The binder covers a surface of an actinomycete MBL fold metallo-hydrolase where a largely nonpolar helix lies beside loops bearing aromatic and charged side chains.

Target sequence: RQVDRDLAIELGGRRVDLLNLGPAHTTADSVVHVADAGVLFAGDLLFIGCTPIVWAGPIANWVAACDAMIALDAPTVVPGHGPVTGPDGIRAVRGYLAHIAEQAEAAYRKGLSLPEAVETIDLGEYASWLDSERVVVNVYQRYRELDPDTPRQDLLALLVMQAEWAARHCT

Starting binder: ERHFFFDFFEDMDDLDFSGLSVEQLIVLFRYLLEKYAREHGIDISPSEIDEFMDDFSRVLEANREAAESLLRALMRLLSRDADR

Backbone model:
Amino acid sequence: RQVDRDLAIELGGRRVDLLNLGPAHTTADSVVHVADAGVLFAGDLLFIGCTPIVWAGPIANWVAACDAMIALDAPTVVPGHGPVTGPDGIRAVRGYLAHIAEQAEAAYRKGLSLPEAVETIDLGEYASWLDSERVVVNVYQRYRELDPDTPRQDLLALLVMQAEWAARHCT
Amino acid sequence: ERHFFFDFFEDMDDLDFSGLSVEQLIVLFRYLLEKYAREHGIDISPSEIDEFMDDFSRVLEANREAAESLLRALMRLLSRDADR
């Protein structure tokens, strides 16, 4: 359910909609939709050519945000990171997030620790995305989403895990 | 209530590396160095990376505080890029 903080303004004779779709990448992610121009400015909800990082989550809410963006049916989509794209760029990010959410949940249900999970998950095509070691933070956030008693990791601990993962997988 | 993301950007100067092993500091510095070079289009060969890492290791052995300062400086440079 959208909060009542969605806004519509007029700018230069065009209707501009600000839609609050977070939390996802951060605690308050918004997109800007200019419907009569067919343009969506997706901000940090869309990473093209590199791996999204889930600082806030939940990952499931980011997947829902991707579905909401796809439903806007804007042929031109401007990501926060990477080149201008269309709905297929949103589908790619959605596919990654859904894959991580499903694989991390399966690992969690098997009782795997965070290190075991990140070594077990097969990224498939997503392994070729830049910064693929962000899978560490993304799996961690999913574990926290599934079980709030999951031990908190500070940023330095997560960065070290990402560095170690990259050393094993990105040479 | 506090989000992990906000703690990182507000408390960068408070990062404490003292709990990390020598090997963890080395692997972290290499990771961040390679990331910085890629993001800035710096063409650096694997042997040049290895020379940098040998130098970092010598600094770390001689003066851990100096090595940690280099690591923090590199993290700050990367953090500024992430905000863009």
């Amino acid at each position: 359910r959208q909060v009542d903080r969605d806004l519509a303004i007029e700018l230069g004779g065009r209707r501009v909609d600000l839609l609050n779709l977070g939390p996802a990448h951060t605690t308050a992610d918004s997109v800007v939709h200019v419907a009569d121009a067919g343009v969506l400015f997706a901000g940090d909800l869309l990473f093209i050519g590199c791996t999204p990082i889930v600082w806030a989550g939940p990952i499931a809410n980011w997947v829902a945000a991707c579905d909401a963006m796809i439903a806007l049916d804007a042929p031109t989509v401007v990501p926060g990171h990477g080149p201008v794209t269309g709905p297929d760029g949103i589908r790619a990010v959605r596919g990654y997030l859904a894959h991580i959410a499903e694989q991390a949940e399966a690992a969690y249900r098997k009782g795997l620790s965070l290190p075991e999970a990140v070594e077990t998950i097969d990224l498939g095509e997503y392994a070729s995305w830049l910064d693929s070691e962000r899978v560490v933070v993304n799996v961690y956030q999913r574990y926290r989403e599934l079980d709030p008693d999951t031990p908190r990791q500070d940023l330095l601990a997560l960065l070290v895990m990402q560095a170690e993962w990259a050393a094993r997988h990105c040479t | 209530e506090r989000h992990f993301f906000f703690d990182f950007f507000e408390d960068m100067d408070d990062l404490d590396f003292s709990g990390l092993s020598v090997e963890q500091l080395i692997v972290l510095f290499r990771y961040l160095l390679e990331k910085y070079a890629r993001e800035h289009g710096i063409d650096i060969s694997p042997s040049e990376i290895d020379e940098f890492m040998d130098d970092f290791s010598r600094v770390l052995e001689a003066n851990r505080e100096a090595a940690e300062s280099l690591l923090r400086a590199l993290m700050r440079l990367l953090s500024r890029d992430a905000d863009r």

All structures and binding effects here are model predictions, and experiments might show otherwise. Every swap is in the binder, and each mutant is built from and compared with the current lead, initially the starting design.

## Mutant 1: L28I, R38K

In the binder's first helix, L28 touches target L159, while R38 meets target L130 and forms a salt bridge with D131. What do these conservative swaps do?

Result: Computed binding goes down. I28 adds target V160, but K38 loses the salt bridge and the binder shifts. Lysine may lack the reach needed here.

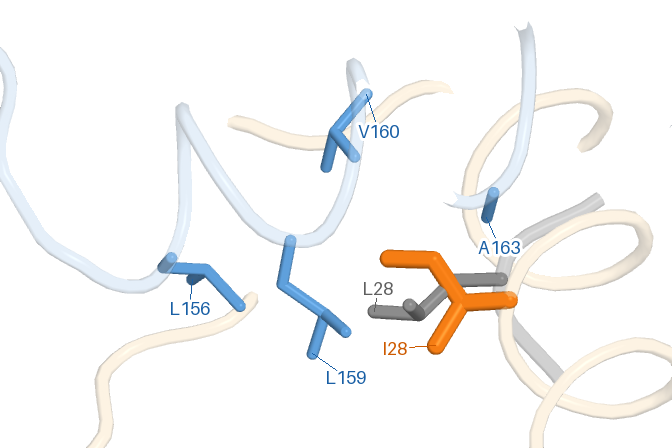
L28I near target L159 and V160, with the old side chain gray, the new one orange and target residues blue. Throughout, dashed lines are the polar contacts of just the one model drawn; the text goes by what most predictions agree on, which may be fewer bonds.

## Mutant 2: F4I, F6V, Q24H

Loop residue F4 lies against target W55, L155 and L158, F6 has no steady partner, and helical Q24 touches target V160. How does this trio fare?

Result: The modelled interface deteriorates sharply. H24 gains a hydrogen bond to target E164, but I4 only grazes W55 and A56. The binder moves and its K35 loses the salt bridge to target E133, so the damage may extend beyond the loop.

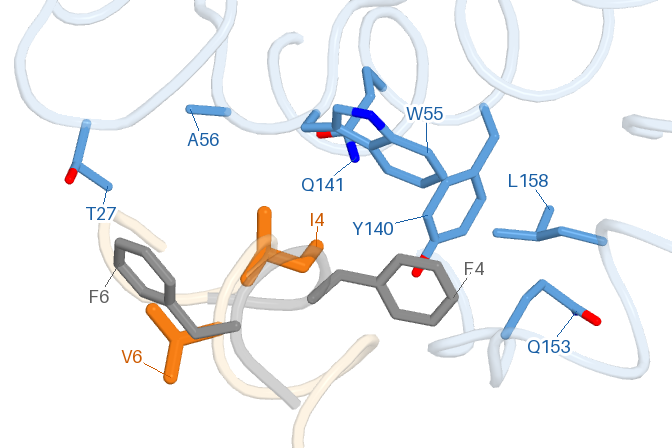
F4I and F6V with target W55, A56 and L158.

## Mutant 3: H3A, M75E

Loop residue H3 contacts target T27, and M75, in the third helix, brushes target L159. What follows from a methyl group and an acid?

Result: The pair is predicted to be harmful. A3 finds no lasting partner, E75 stays marginal, and binder F4 loses its nonpolar contacts as the pose shifts, which probably explains the decline.

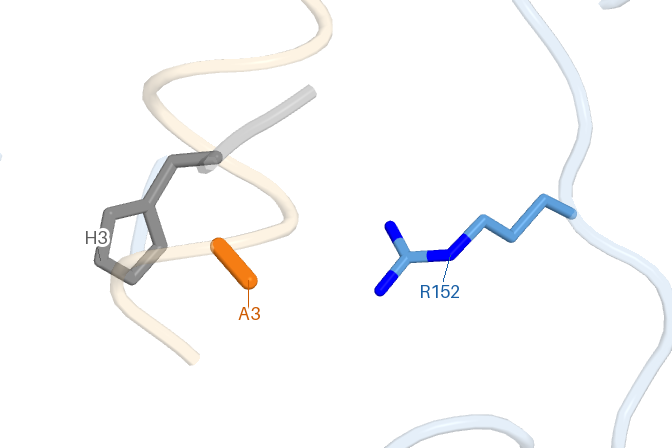
H3A with target R152.

## Mutant 4: H3G, F4S, F8R

H3 touches target T27, F4 covers W55, L155 and L158, and F8 meets L155. What happens when the loop gives up these rings?

Result: The modelled interface improves, and all three swaps are carried forward. The G3 backbone hydrogen-bonds to target R134, S4 hardly engages, and R8 spans target W55 and L155. Binder F5 gains L155, while F6 and M75 gain L159. A less bulky loop may settle better, though no single swap can take the credit.

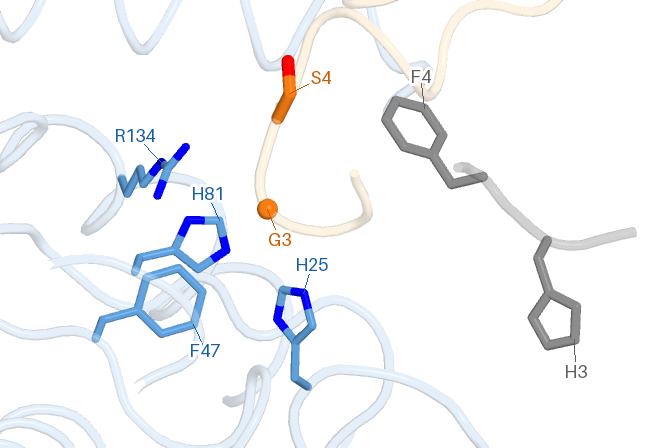
F4S and H3G with target H25, F47, H81 and R134.

## Mutant 5: R2Q, G3V, F17Y

Among the binder's loop residues, R2 skims target H25 and D44, G3 bonds to R134, and F17 rests against L156. Where do these swaps lead?

Result: This mutant is expected to be a much weaker binder. Q2 has no stable contact and binder R8 loses target L155, although V3 adds target F47 and H81 and Y17 keeps L156. Valine may restrict a backbone that benefits from glycine's freedom.

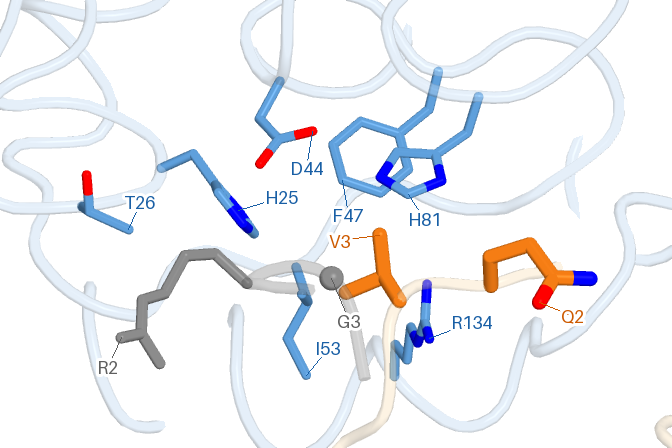
G3V and R2Q with target D44, F47, H81 and R134.

## Mutant 6: F5Y, F9L

Loop residue F5 nestles among target W55, V137, L155, L158, L159 and Q162, and F9 covers L155, L156 and L159. What do an added hydroxyl and a smaller side chain bring?

Result: Computed binding drops. Y5 retains only target W55, and L9 only L155. The hydroxyl probably suits this greasy site poorly, and leucine may cover too little of it.

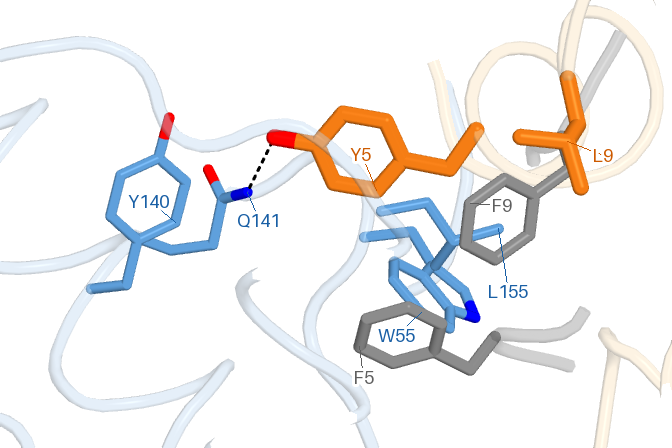
F5Y and F9L with target W55 and L155.

## Mutant 7: L28Q, R38F, M75N

L28 and M75 both contact target L159, and R38 pairs with target D131. What if their polarities are reversed?

Result: The swaps are predicted to be very harmful, and the binder cannot be placed reliably. Likely causes are polar amides facing a leucine and the loss of a charge opposite an aspartate.

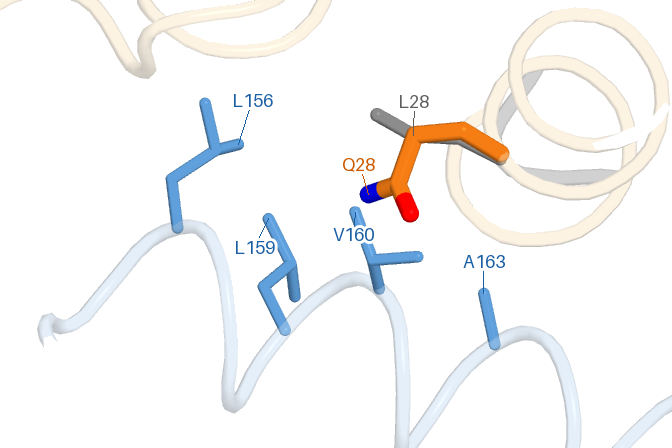
L28Q with target L156, L159 and V160.

## Mutant 8: R8K, F17P

R8 lies along target W55 and L155, and F17 meets target L156. How do lysine and proline compare?

Result: Computed binding falls steeply. K8 keeps only W55, P17 scarcely reaches L156, and binder F9 loses L156 too. Proline may distort the loop as well as removing nonpolar cover.

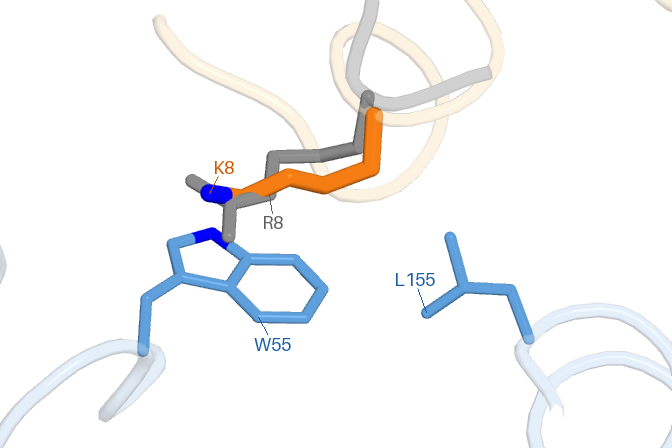
R8K with target W55 and L155.

## Mutant 9: F17I, Q24I, R38K

F17 touches target L156, Q24 meets V160 and hydrogen-bonds to E164, and R38 pairs with D131. What comes of two isoleucines and a lysine?

Result: A far weaker binder is expected, with no trustworthy binding position. Isoleucine cannot supply the hydrogen bond, and K38 may again miss the salt bridge, but the cause remains uncertain.

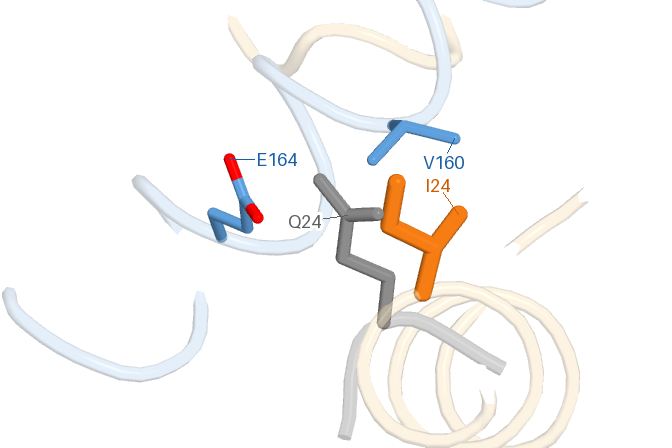
Q24I with target V160 and E164.

## Mutant 10: F5T, R8F

F5 sits between target W55 and the nonpolar helix, and R8 touches W55 and L155. What do threonine and a restored phenylalanine do?

Result: The modelled interface deteriorates greatly. T5 merely brushes target W55, and F8 holds only L155. Threonine is probably too small and polar for this site.

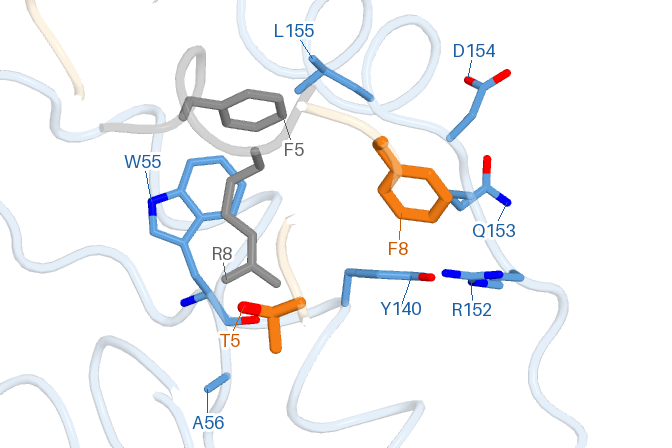
F5T and R8F with target W55 and L155.

## Mutant 11: F9W, Y31R

F9 covers target L155, L156 and L159. Helical Y31 hydrogen-bonds to target E133 and Q162 and lies against L159, A163 and A166. How does the target respond to a larger ring and a positive charge?

Result: Computed binding goes down substantially. R31 forms a salt bridge with target E133 but gives up Q162 and L159, while W9 loses steady contact and the binder shifts. Tryptophan may be too bulky, and arginine seems to replace only part of tyrosine's role.

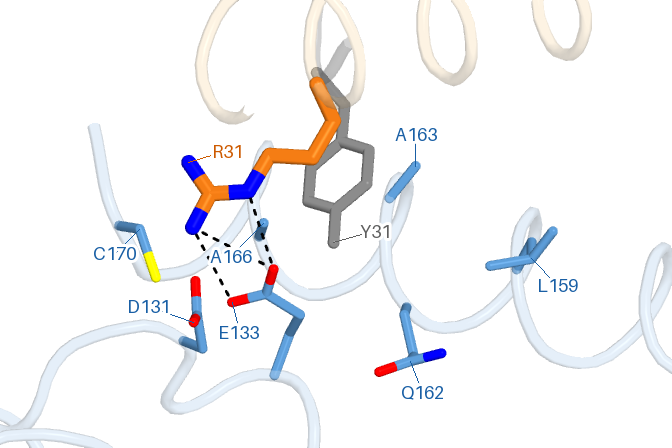
Y31R with target E133, Q162, A163 and A166.

## Mutant 12: F9Y, M75F

F9 and M75 share target L159, and F9 also reaches L155 and L156. What is the effect of these aromatic swaps?

Result: They are predicted to be harmful. F75 keeps L159, whereas Y9 leaves it and hydrogen-bonds to the backbone of target L155 and L156. Binder F5 also loses L155, so the new bonds may not repay the lost packing.

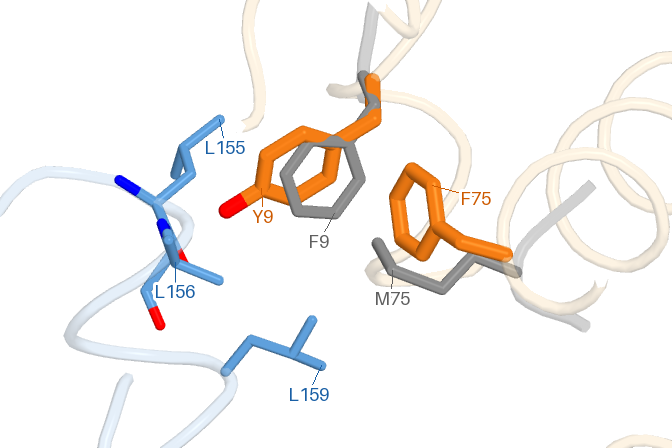
F9Y and M75F with target L155, L156 and L159.

## Mutant 13: F5I, L15V

F5 has broad contacts around target W55, L158 and L159, while loop residue L15 has no regular partner. What do smaller, branched side chains do?

Result: Computed binding goes up, and both swaps enter the current lead. I5 keeps target W55, L158 and L159, and V15 reaches L156. Binder E1 gains target H81, and the G3 backbone now bonds to W55. Unlike tyrosine or threonine, isoleucine is wholly nonpolar and may seat the loop well, though V15 could equally be responsible.

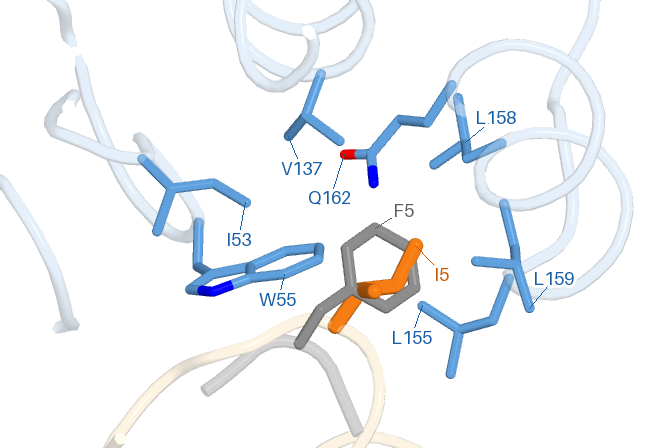
F5I with target W55, L158 and L159.

## Mutant 14: F52H, M75L

F52, in the second helix, makes no steady target contact, and M75 touches target L159. Do these swaps matter?

Result: They are predicted to be harmless but bring no gain, so neither is kept. H52 stays out of the interface, and L75 preserves the nonpolar contact, which likely explains the tie.

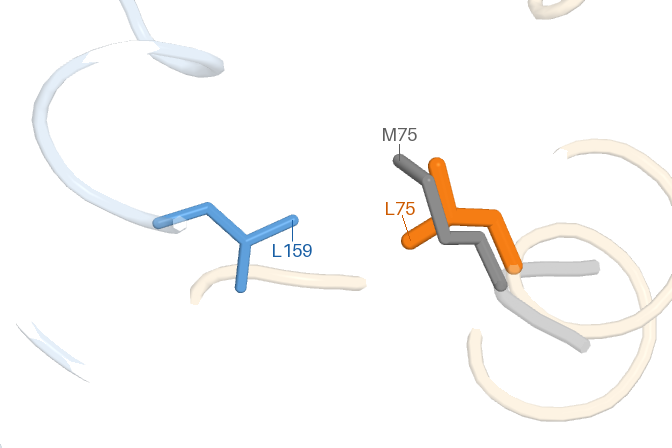
M75L with target L159.

## Mutant 15: L20V, V27T, E34R

Loop residue L20 meets target L156 and V160. In the first helix, V27 touches target A163 and E164, and E34 has no fixed partner. How does this combination fare?

Result: Computed binding is essentially unchanged, and the current lead stays. V20 loses V160, T27 keeps valine's contacts, and R34 hydrogen-bonds to the backbone of target T171. Small losses and gains may cancel.

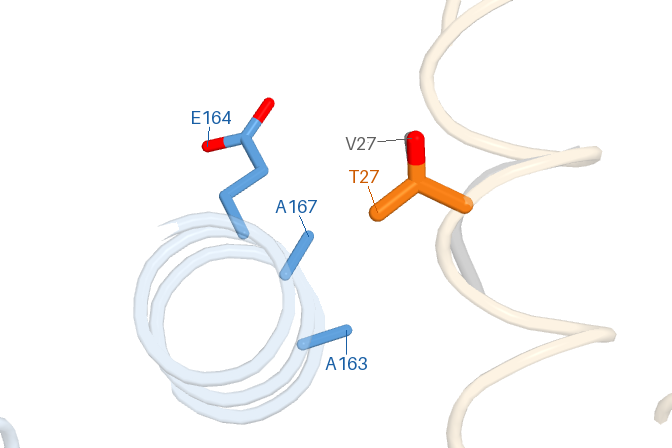
V27T with target A163, E164 and A167.

## Mutant 16: E1D, L20I, Q24Y

E1, at the binder's tip, touches target H81 and pairs with R134 near the like-charged D131. L20 and Q24 share target V160, and L20 also meets L156. What changes with these swaps?

Result: The mutant is expected to be a weaker binder. D1 keeps the same partners, I20 loses V160, and Y24 gains a hydrogen bond to target E164. These contacts do not clearly explain the decline.

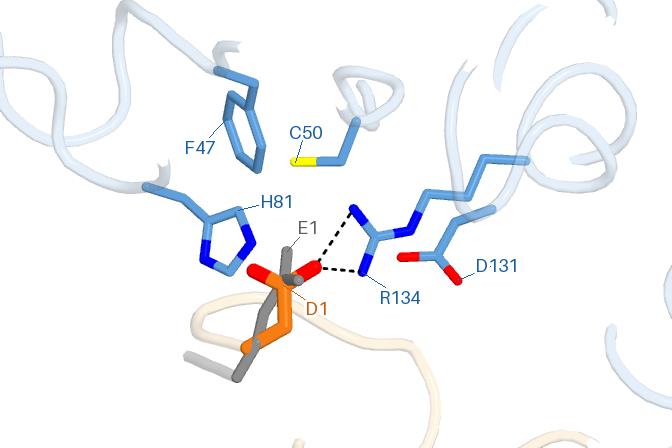
E1D with target H81, D131 and R134.

## Mutant 17: G3D, F17Y, Q24M

The G3 backbone bonds to target W55, F17 contacts L156, and Q24 contacts V160. What do aspartate, tyrosine and methionine offer?

Result: The modelled interface deteriorates severely, leaving the binder's placement uncertain. A side chain at position 3 may hinder the loop, but the other swaps could also be responsible.

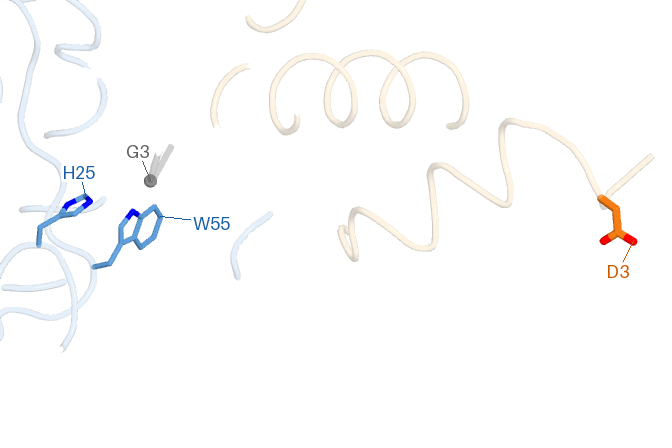
G3D with target H25 and W55.

## Mutant 18: Y31N, R38M

Y31 links target E133 and Q162 with nearby nonpolar residues, and R38 meets target L130 and D131. What happens with a short amide and an uncharged chain?

Result: The pair is predicted to be highly harmful, and no dependable complex emerges. Asparagine probably cannot span tyrosine's partners, and methionine cannot form a salt bridge.

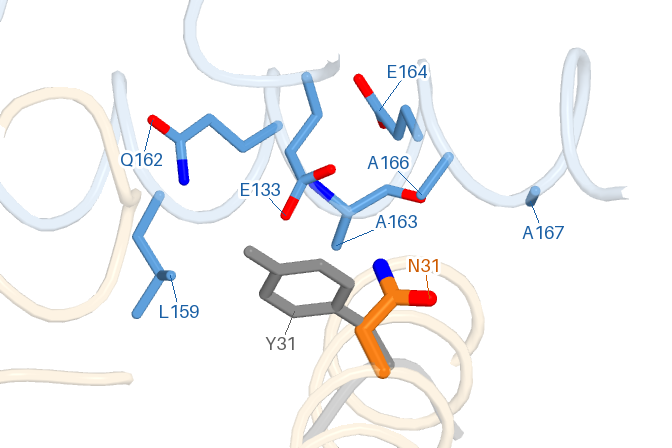
Y31N with target E133, Q162 and A166.

## What this target wants

The best design is mutant 13, which carries H3G, F4S, F5I, F8R and L15V. It has a confidently modelled interface and is expected to bind far more strongly than the start.

Final binder: ERGSIFDRFEDMDDVDFSGLSVEQLIVLFRYLLEKYAREHGIDISPSEIDEFMDDFSRVLEANREAAESLLRALMRLLSRDADR

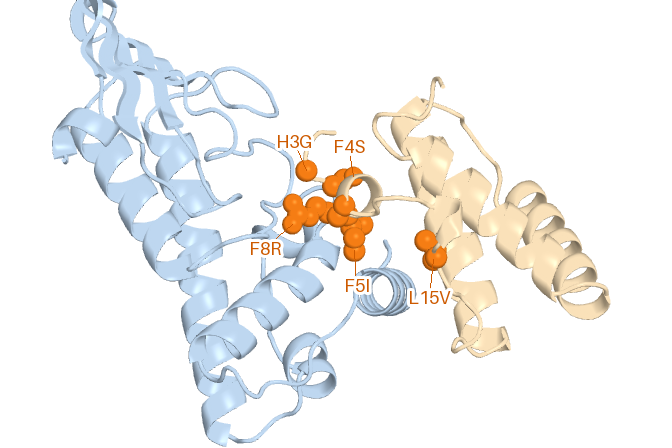
The final complex, with the target pale blue, the binder pale orange and changed side chains as orange spheres.

Because swaps came in groups, preferences at single positions are inferences. The predictions favor nonpolar cover for target W55, L155, L156, L158 and L159, supplied by binder I5, F6, F9, V15, F17, L28 and methionine or leucine at 75. Glycine at 3 and a small residue at 4 appear to let the loop settle, with R8 lying along target W55 and L155.

On the polar side, they favor binder Y31 for combined packing and hydrogen bonding, K35 and R38 opposite target D131 and E133, and E1 and R2 opposite target R134 and D44. Binder positions 27, 34 and 52 appear more tolerant.

The predictions argue against polar groups at binder positions 5, 9, 28 and 75, and against replacing G3, F9, F17, Q24, Y31 or R38, even with a close relative. A new hydrogen bond or salt bridge is unlikely to help if it costs nonpolar packing.